# Designing a minibinder for an antibiotic biosynthesis monooxygenase

The starting design is a helical minibinder of 92 residues, set against an antibiotic biosynthesis monooxygenase from Mycobacteriales.

Target sequence: MHTAFIRVRVRPEHAERAARAMLGLVEPTLAEPGCITYEFYRDLDDPGLFHCFEHWDTRQSLDDHGSTVHVRAFLDEFGPVIEQWDSHHTVGLS

Starting design: GEEEELVLRVVKRILRKAGVEDEEEIERFKSIEESEEILEFFLEFKRKVSEEDPNSTDFYNIEFMLFKILAAYKAGDEDLIEIAEEILKELD

Binder helix 4 runs across the site, laying Tyr60, Phe64, Phe67 and Ala71 against target His89, Trp85, Leu75 and Pro80, respectively. Helix 3 and the following loop meet target Arg59, Asp63 and Arg72, while helix 5 reaches target Pro80. Target residues are always identified as such, and all others belong to the binder.

All structures and binding outcomes here come from computed models of the complex, and none is measured.

## Round 1: Phe67→His

Phe67, in helix 4, rests against target Leu75. With histidine in its place, the predicted call is greatly enhanced binding.

His67 keeps that contact, while Phe59 and Tyr60 settle against target Arg59, and Tyr60 also meets target Leu62. The smaller, more polar ring may let the helix seat better along its length. This variant becomes the working design.

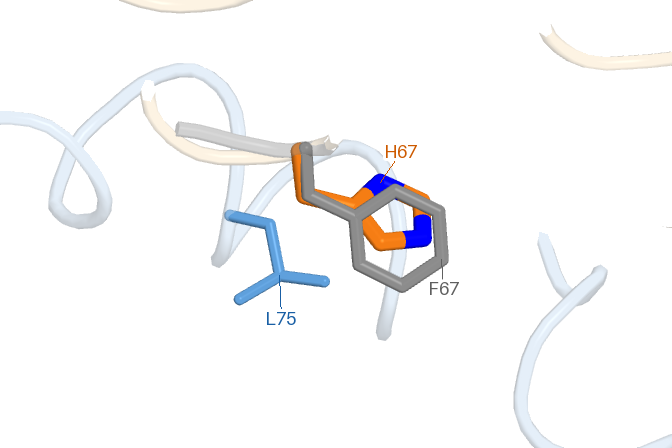
Phe67→His beside target Leu75, with the old side chain in gray, the new one in orange and the target residue in blue. Here and below, any dashes link polar atoms that lie close in one sampled model; the text counts only contacts that most of the models share.

## Round 2: Ala75→Gln and Lys89→Glu

Neither Ala75 in helix 4 nor Lys89 in helix 5 has a steady partner on the target. In the doubly substituted variant, predicted recognition of the target is better.

Gln75 hydrogen-bonds to the backbone of target Asp76 and Glu77 and lies against target Pro80, while Glu89 makes no lasting contact. The glutamine's reach is the likelier explanation, though neither substitution is tested alone. Both are carried forward.

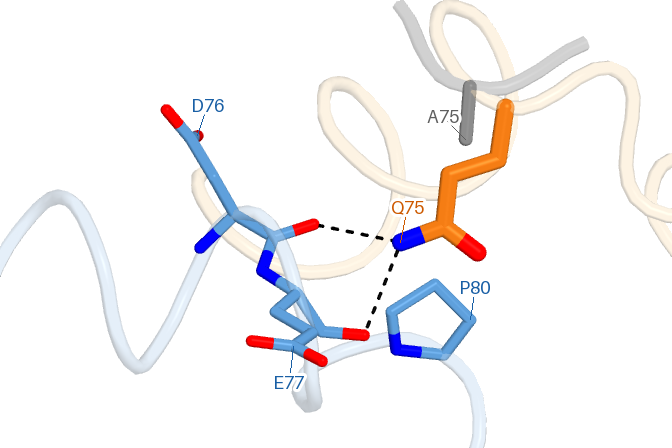
Ala75→Gln with target Asp76, Glu77 and Pro80.

## Round 3: Ile83→Val

Ile83, in helix 5, leans on target Pro80, and valine shortens it by one carbon. Against the working design, the variant is predicted to bind more weakly.

Val83 has no steady target contact, and Lys68 also slips off target Pro80. The extra carbon probably helps close a nonpolar cup around the proline ring. Ile83 stays.

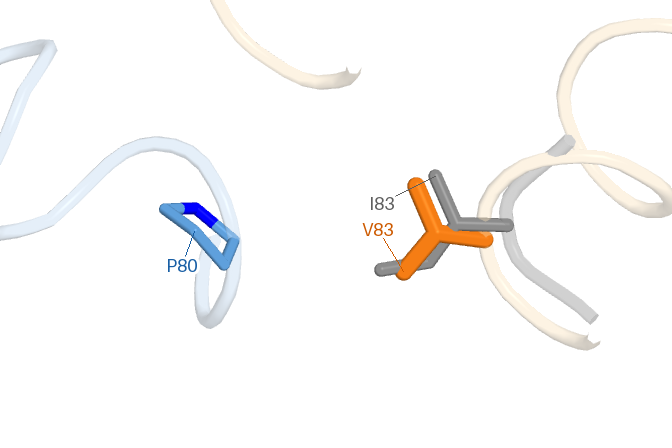
Ile83→Val with target Pro80.

## Round 4: Asn61→His

Asn61, in helix 4, hydrogen-bonds to both the backbone and side chain of target Ser87, on a strand. After the change to histidine, modelled binding deteriorates sharply.

His61 loses both bonds and only grazes target Trp85. Tyr60 gains contact with target Ser87 but stops packing against target Asp63, Ser50 loses its bond to target Arg59, and Phe64 leaves target Leu75. The ring seems unable to reproduce the bonding geometry of a compact polar group. Asn61 is kept.

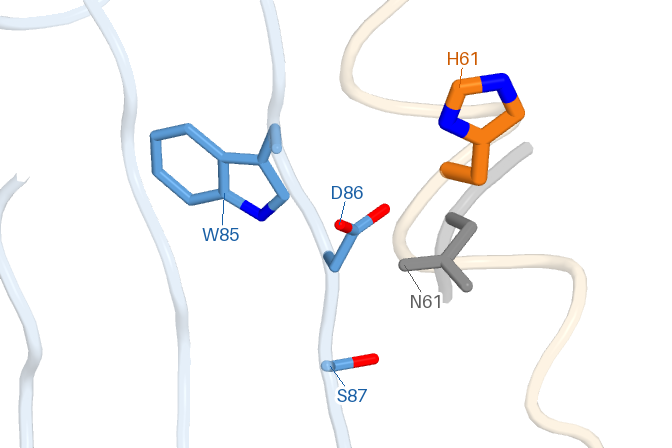
Asn61→His with target Trp85, Asp86 and Ser87.

## Round 5: Ile83→Trp

Tryptophan replaces Ile83, the helix 5 contact with target Pro80. The prediction is a large reduction in binding.

The model cannot place this variant with confidence, so its contacts are unknown. A bulky indole may simply not fit where isoleucine does. The working design is unchanged.

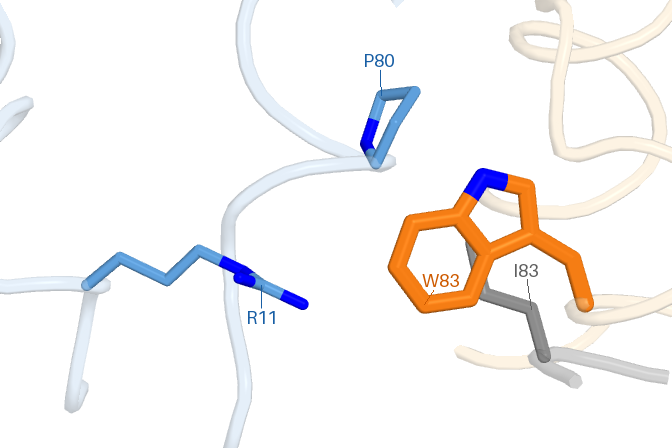
Ile83→Trp with target Arg11 and Pro80.

## Round 6: Glu40→Gln

In the working design, Glu40 of helix 3 forms a salt bridge with target Arg72. In the glutamine variant, computed recognition of the target is intact.

Gln40 only brushes the arginine. At target Asp63, Lys46 gains a salt bridge and Ser50 loses a hydrogen bond. These shifts may offset one another, or the original bridge may be worth little. Glu40 is retained.

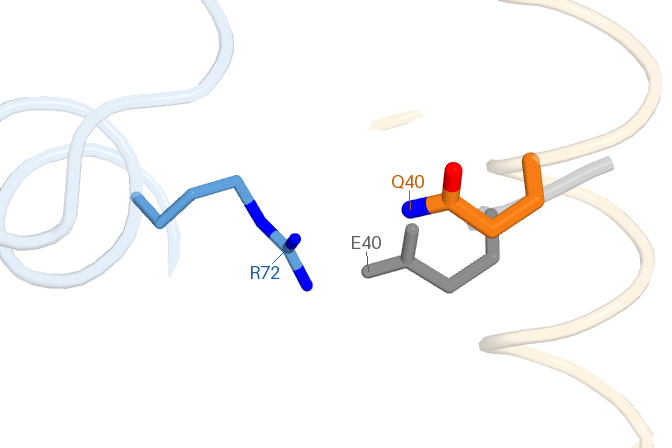
Glu40→Gln with target Arg72.

## Round 7: Asn55→Asp

Asn55, in the loop between helices 3 and 4, makes glancing contact with target Arg59. The aspartate variant and the working design are expected to bind about equally.

Asp55 remains just as marginal, and Tyr60 no longer packs against target Asp63. The new charge forms no salt bridge, perhaps because it is poorly placed to meet the arginine. The substitution is not kept.

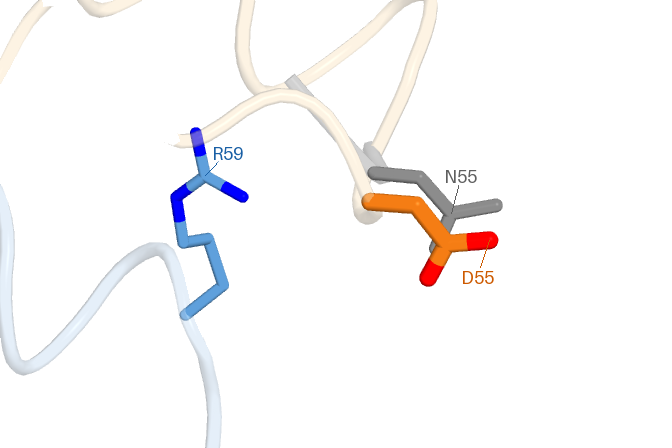
Asn55→Asp with target Arg59.

## Round 8: Gln75→Tyr

Gln75, in helix 4, bonds to the backbone of target Asp76 and Glu77 and touches target Pro80. With tyrosine here, predicted binding falls steeply.

Tyr75 hydrogen-bonds to target Asp76 and rests against it, but the backbone bonds and proline contact are gone. A slender, flexible amide probably reaches that backbone in a way a rigid ring cannot. Gln75 stays.

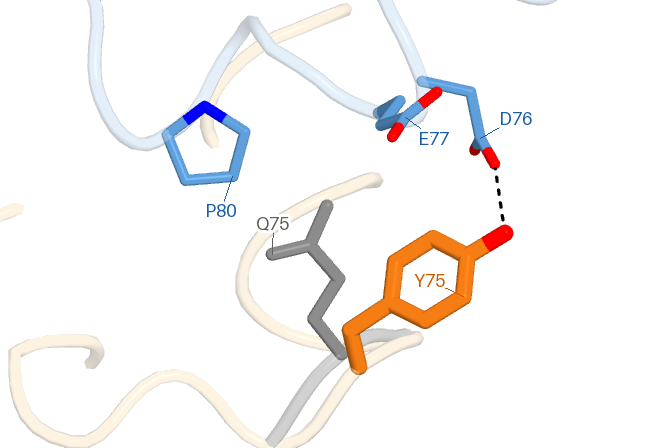
Gln75→Tyr with target Asp76, Glu77 and Pro80.

## Round 9: Lys74→Gln

Lys74, in helix 4, forms a salt bridge with target Asp76. The predicted call for glutamine is reduced binding.

Gln74 scarcely reaches the aspartate. It is shorter and uncharged, so the missing charge pair is the likely cause. The working design keeps Lys74.

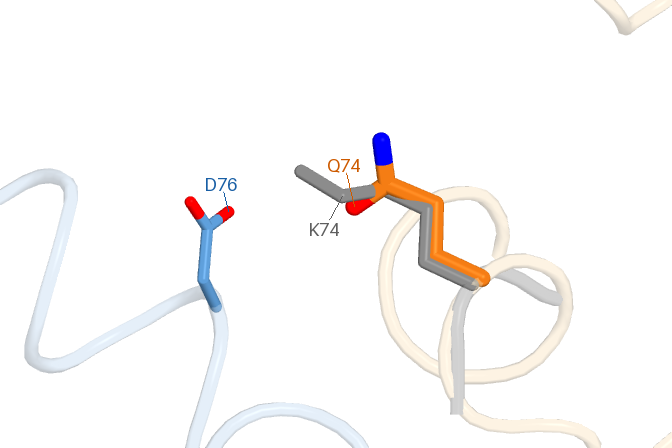
Lys74→Gln with target Asp76.

## Round 10: Leu39→Gln and Phe59→Tyr

Leu39 in helix 3 now lightly touches target Arg72, and Phe59 in helix 4 does the same with target Arg59. In the variant with both substitutions, modelled recognition is much poorer.

Each new side chain hydrogen-bonds to its neighbouring arginine, but Ser50 loses its bonds to target Arg59 and Asp63. The added bonds may come at the expense of a better arrangement, though the two substitutions cannot be judged separately. Neither is adopted.

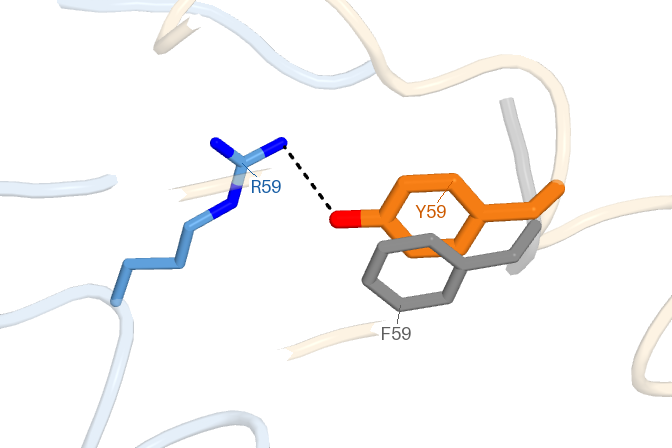
Phe59→Tyr with target Arg59.

## Round 11: Lys46→Ser and Phe64→Leu

Lys46 in helix 3 lies against target Asp63, and Phe64 in helix 4 nestles among target Leu75, Ile82 and Trp85. Compared with the working design, the double variant is predicted to bind far more weakly.

No reliable placement emerges. Both side chains shrink, and underfilling the hydrophobic patch is a plausible cause, but either substitution could be responsible. Both are dropped.

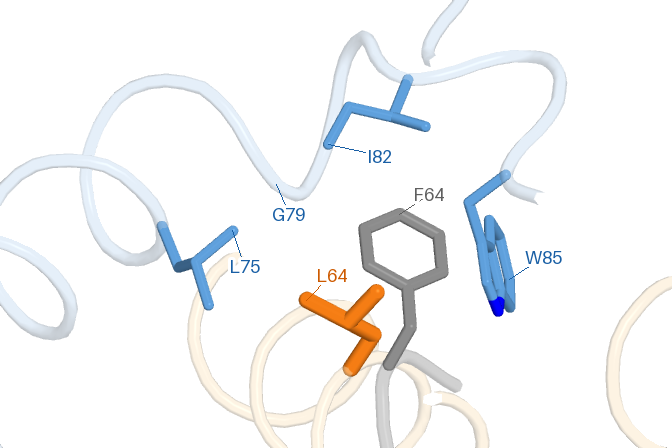
Phe64→Leu with target Leu75, Gly79, Ile82 and Trp85.

## Round 12: Leu43→Asp

Leu43, in helix 3, skims target Ser67 and Arg72. After the change to aspartate, computed binding improves.

Asp43 hydrogen-bonds to the serine and forms a salt bridge with the arginine, although Ser50 loses its bond to target Asp63. A carboxylate appears to suit this polar, positively charged spot better than a hydrocarbon does. Asp43 joins the working design.

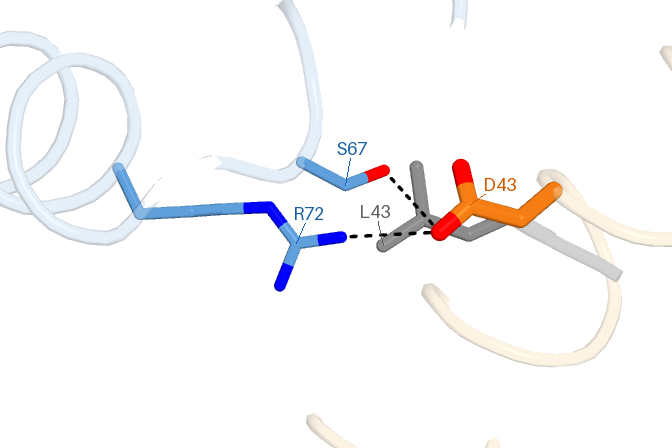
Leu43→Asp with target Ser67 and Arg72.

## Round 13: Glu34→Gln

Glu34 sits in a loop and has no steady target contact. Glutamine here is predicted to do essentially nothing to binding.

Gln34 finds no partner either, so the charge is probably too distant to matter. Glu34 stays.

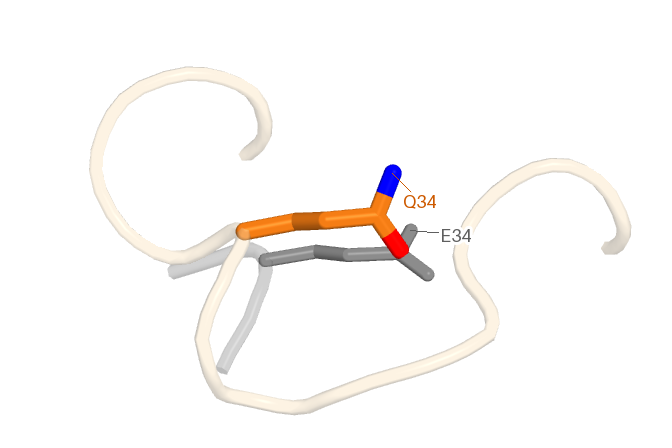
Glu34→Gln, with no target residue close enough to draw.

## Round 14: Phe59→Ile and Glu86→Asp

Phe59 in helix 4 grazes target Arg59, while Glu86 in helix 5 has no lasting target contact. In the variant carrying both substitutions, predicted recognition is better.

Ile59 still only grazes the arginine, and Asp86 finds no partner. The gains appear in helix 3, where Lys46 and Arg47 settle against target Asp63 and Arg47 bonds to its backbone. A small shift between helices is possible, but the contacts do not show which substitution matters or why. Both are carried forward.

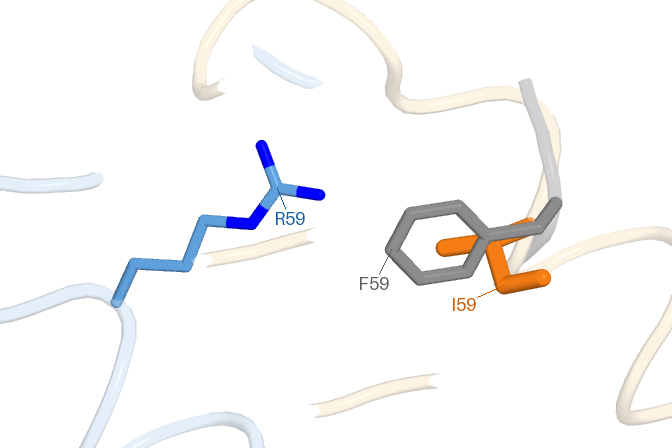
Phe59→Ile with target Arg59.

## Round 15: Phe29→Val

Phe29 is a loop residue without a steady target partner. After the change to valine, modelled binding remains comparable.

Val29 also stays off the target, which likely explains the indifference, although Leu39 moves against target Arg72. Phe29 is retained.

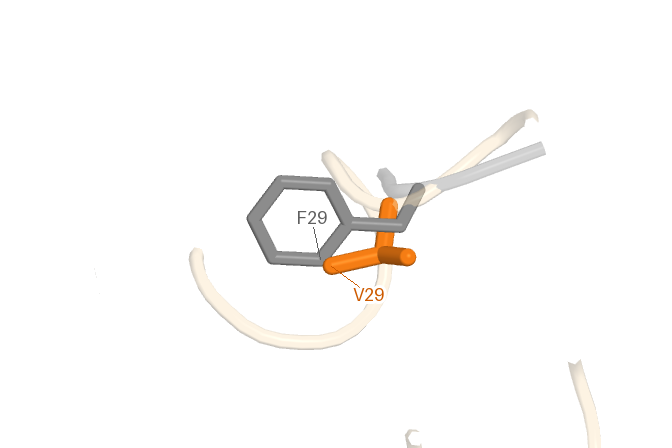
Phe29→Val, with no target residue near enough to show.

## Round 16: Lys46→Tyr

Lys46, in helix 3, rests on target Asp63. Set against the working design, the tyrosine variant is expected to bind much more weakly.

Tyr46 keeps that contact and adds a hydrogen bond, but packing is lost between Arg47 and target Asp64 and between Tyr60 and target Asp63. The ring may crowd its neighbours, and it removes a positive charge beside two acids. Lys46 stays.

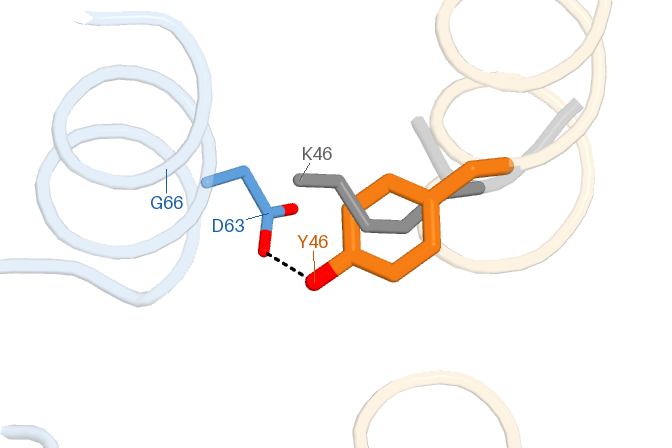
Lys46→Tyr with target Asp63 and Gly66.

## Round 17: Asn61→Asp

Aspartate replaces Asn61, the helix 4 residue bonded to the backbone and side chain of target Ser87. The predicted call is no real change in binding.

Asp61 preserves both bonds. Elsewhere, target Arg72 gains contact with Leu39 and a salt bridge with Asp43, and Lys46 bonds to the backbone of target Asp63. Alongside the histidine result, this suggests that shape and hydrogen bonding matter more here than charge. The working design keeps Asn61.

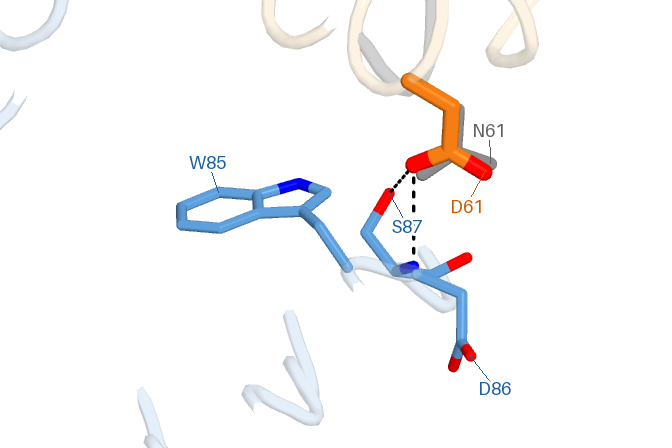
Asn61→Asp with target Trp85, Asp86 and Ser87.

## Round 18: Glu51→Lys

Glu51, in helix 3, makes no steady target contact, and lysine reverses its charge. In this variant, computed recognition is about the same.

Lys51 does not engage the target either, and presumably faces solvent. The substitution is not adopted.

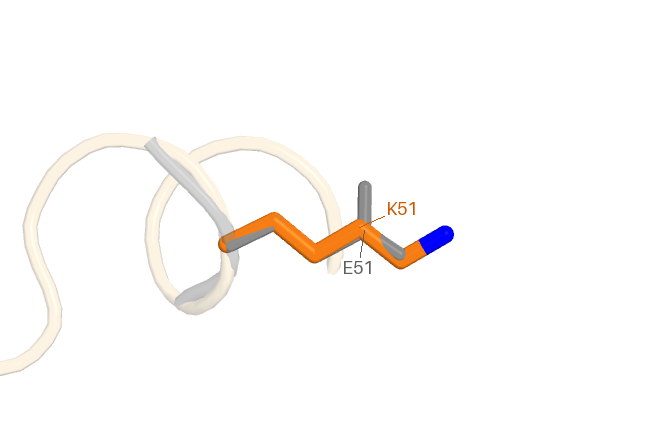
Glu51→Lys, with no target residue close enough to draw.

## The final design

The best design overall comes from round 14 and carries Leu43→Asp, Phe59→Ile, Phe67→His, Ala75→Gln, Glu86→Asp and Lys89→Glu. It is predicted to bind far better than the starting design, and its interface is modelled with confidence.

Final design: GEEEELVLRVVKRILRKAGVEDEEEIERFKSIEESEEILEFFDEFKRKVSEEDPNSTDIYNIEFMLHKILAAYKQGDEDLIEIAEDILEELD

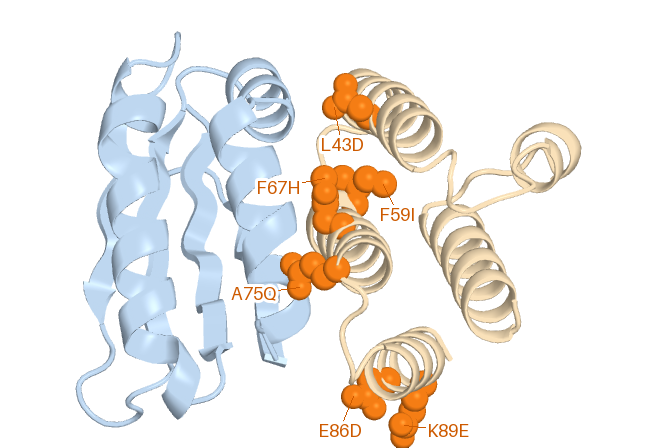
The final complex, with the target in pale blue, the binder in pale orange and side chains that differ from the start as orange spheres.

## What this target wants from a binder

The predictions favor an interface carried by helix 4. In the models, aromatic Tyr60 spans target Arg59, Leu62, Asp63 and His89, and Phe64 covers target Leu75, Ile82 and Trp85, though neither is varied alone. Position 67 does better with histidine than phenylalanine, and position 61 suits a compact hydrogen-bonding group, asparagine or aspartate, facing target Ser87.

Around target Asp76 and Pro80, the preferred set is a positive lysine at 74, a glutamine at 75 that reaches the target backbone, and a medium-sized hydrophobic isoleucine at 83. On helix 3, the models favor aspartate at 43, whose bond to target Ser67 persists in the final design while its bridge to target Arg72 comes and goes. Basic Lys46 and Arg47 face target Asp63 and Asp64, and Ser50 and the loop backbone hold target Arg59.

The predictions argue against rings at 46, 61, 75 and 83, against shortening Ile83 or neutralizing Lys74, and against shrinking Lys46 and Phe64 together. They also disfavor new hydrogen bonds that displace several existing contacts, and show little to gain from the substitutions tried at 29, 34, 40, 51 and 55.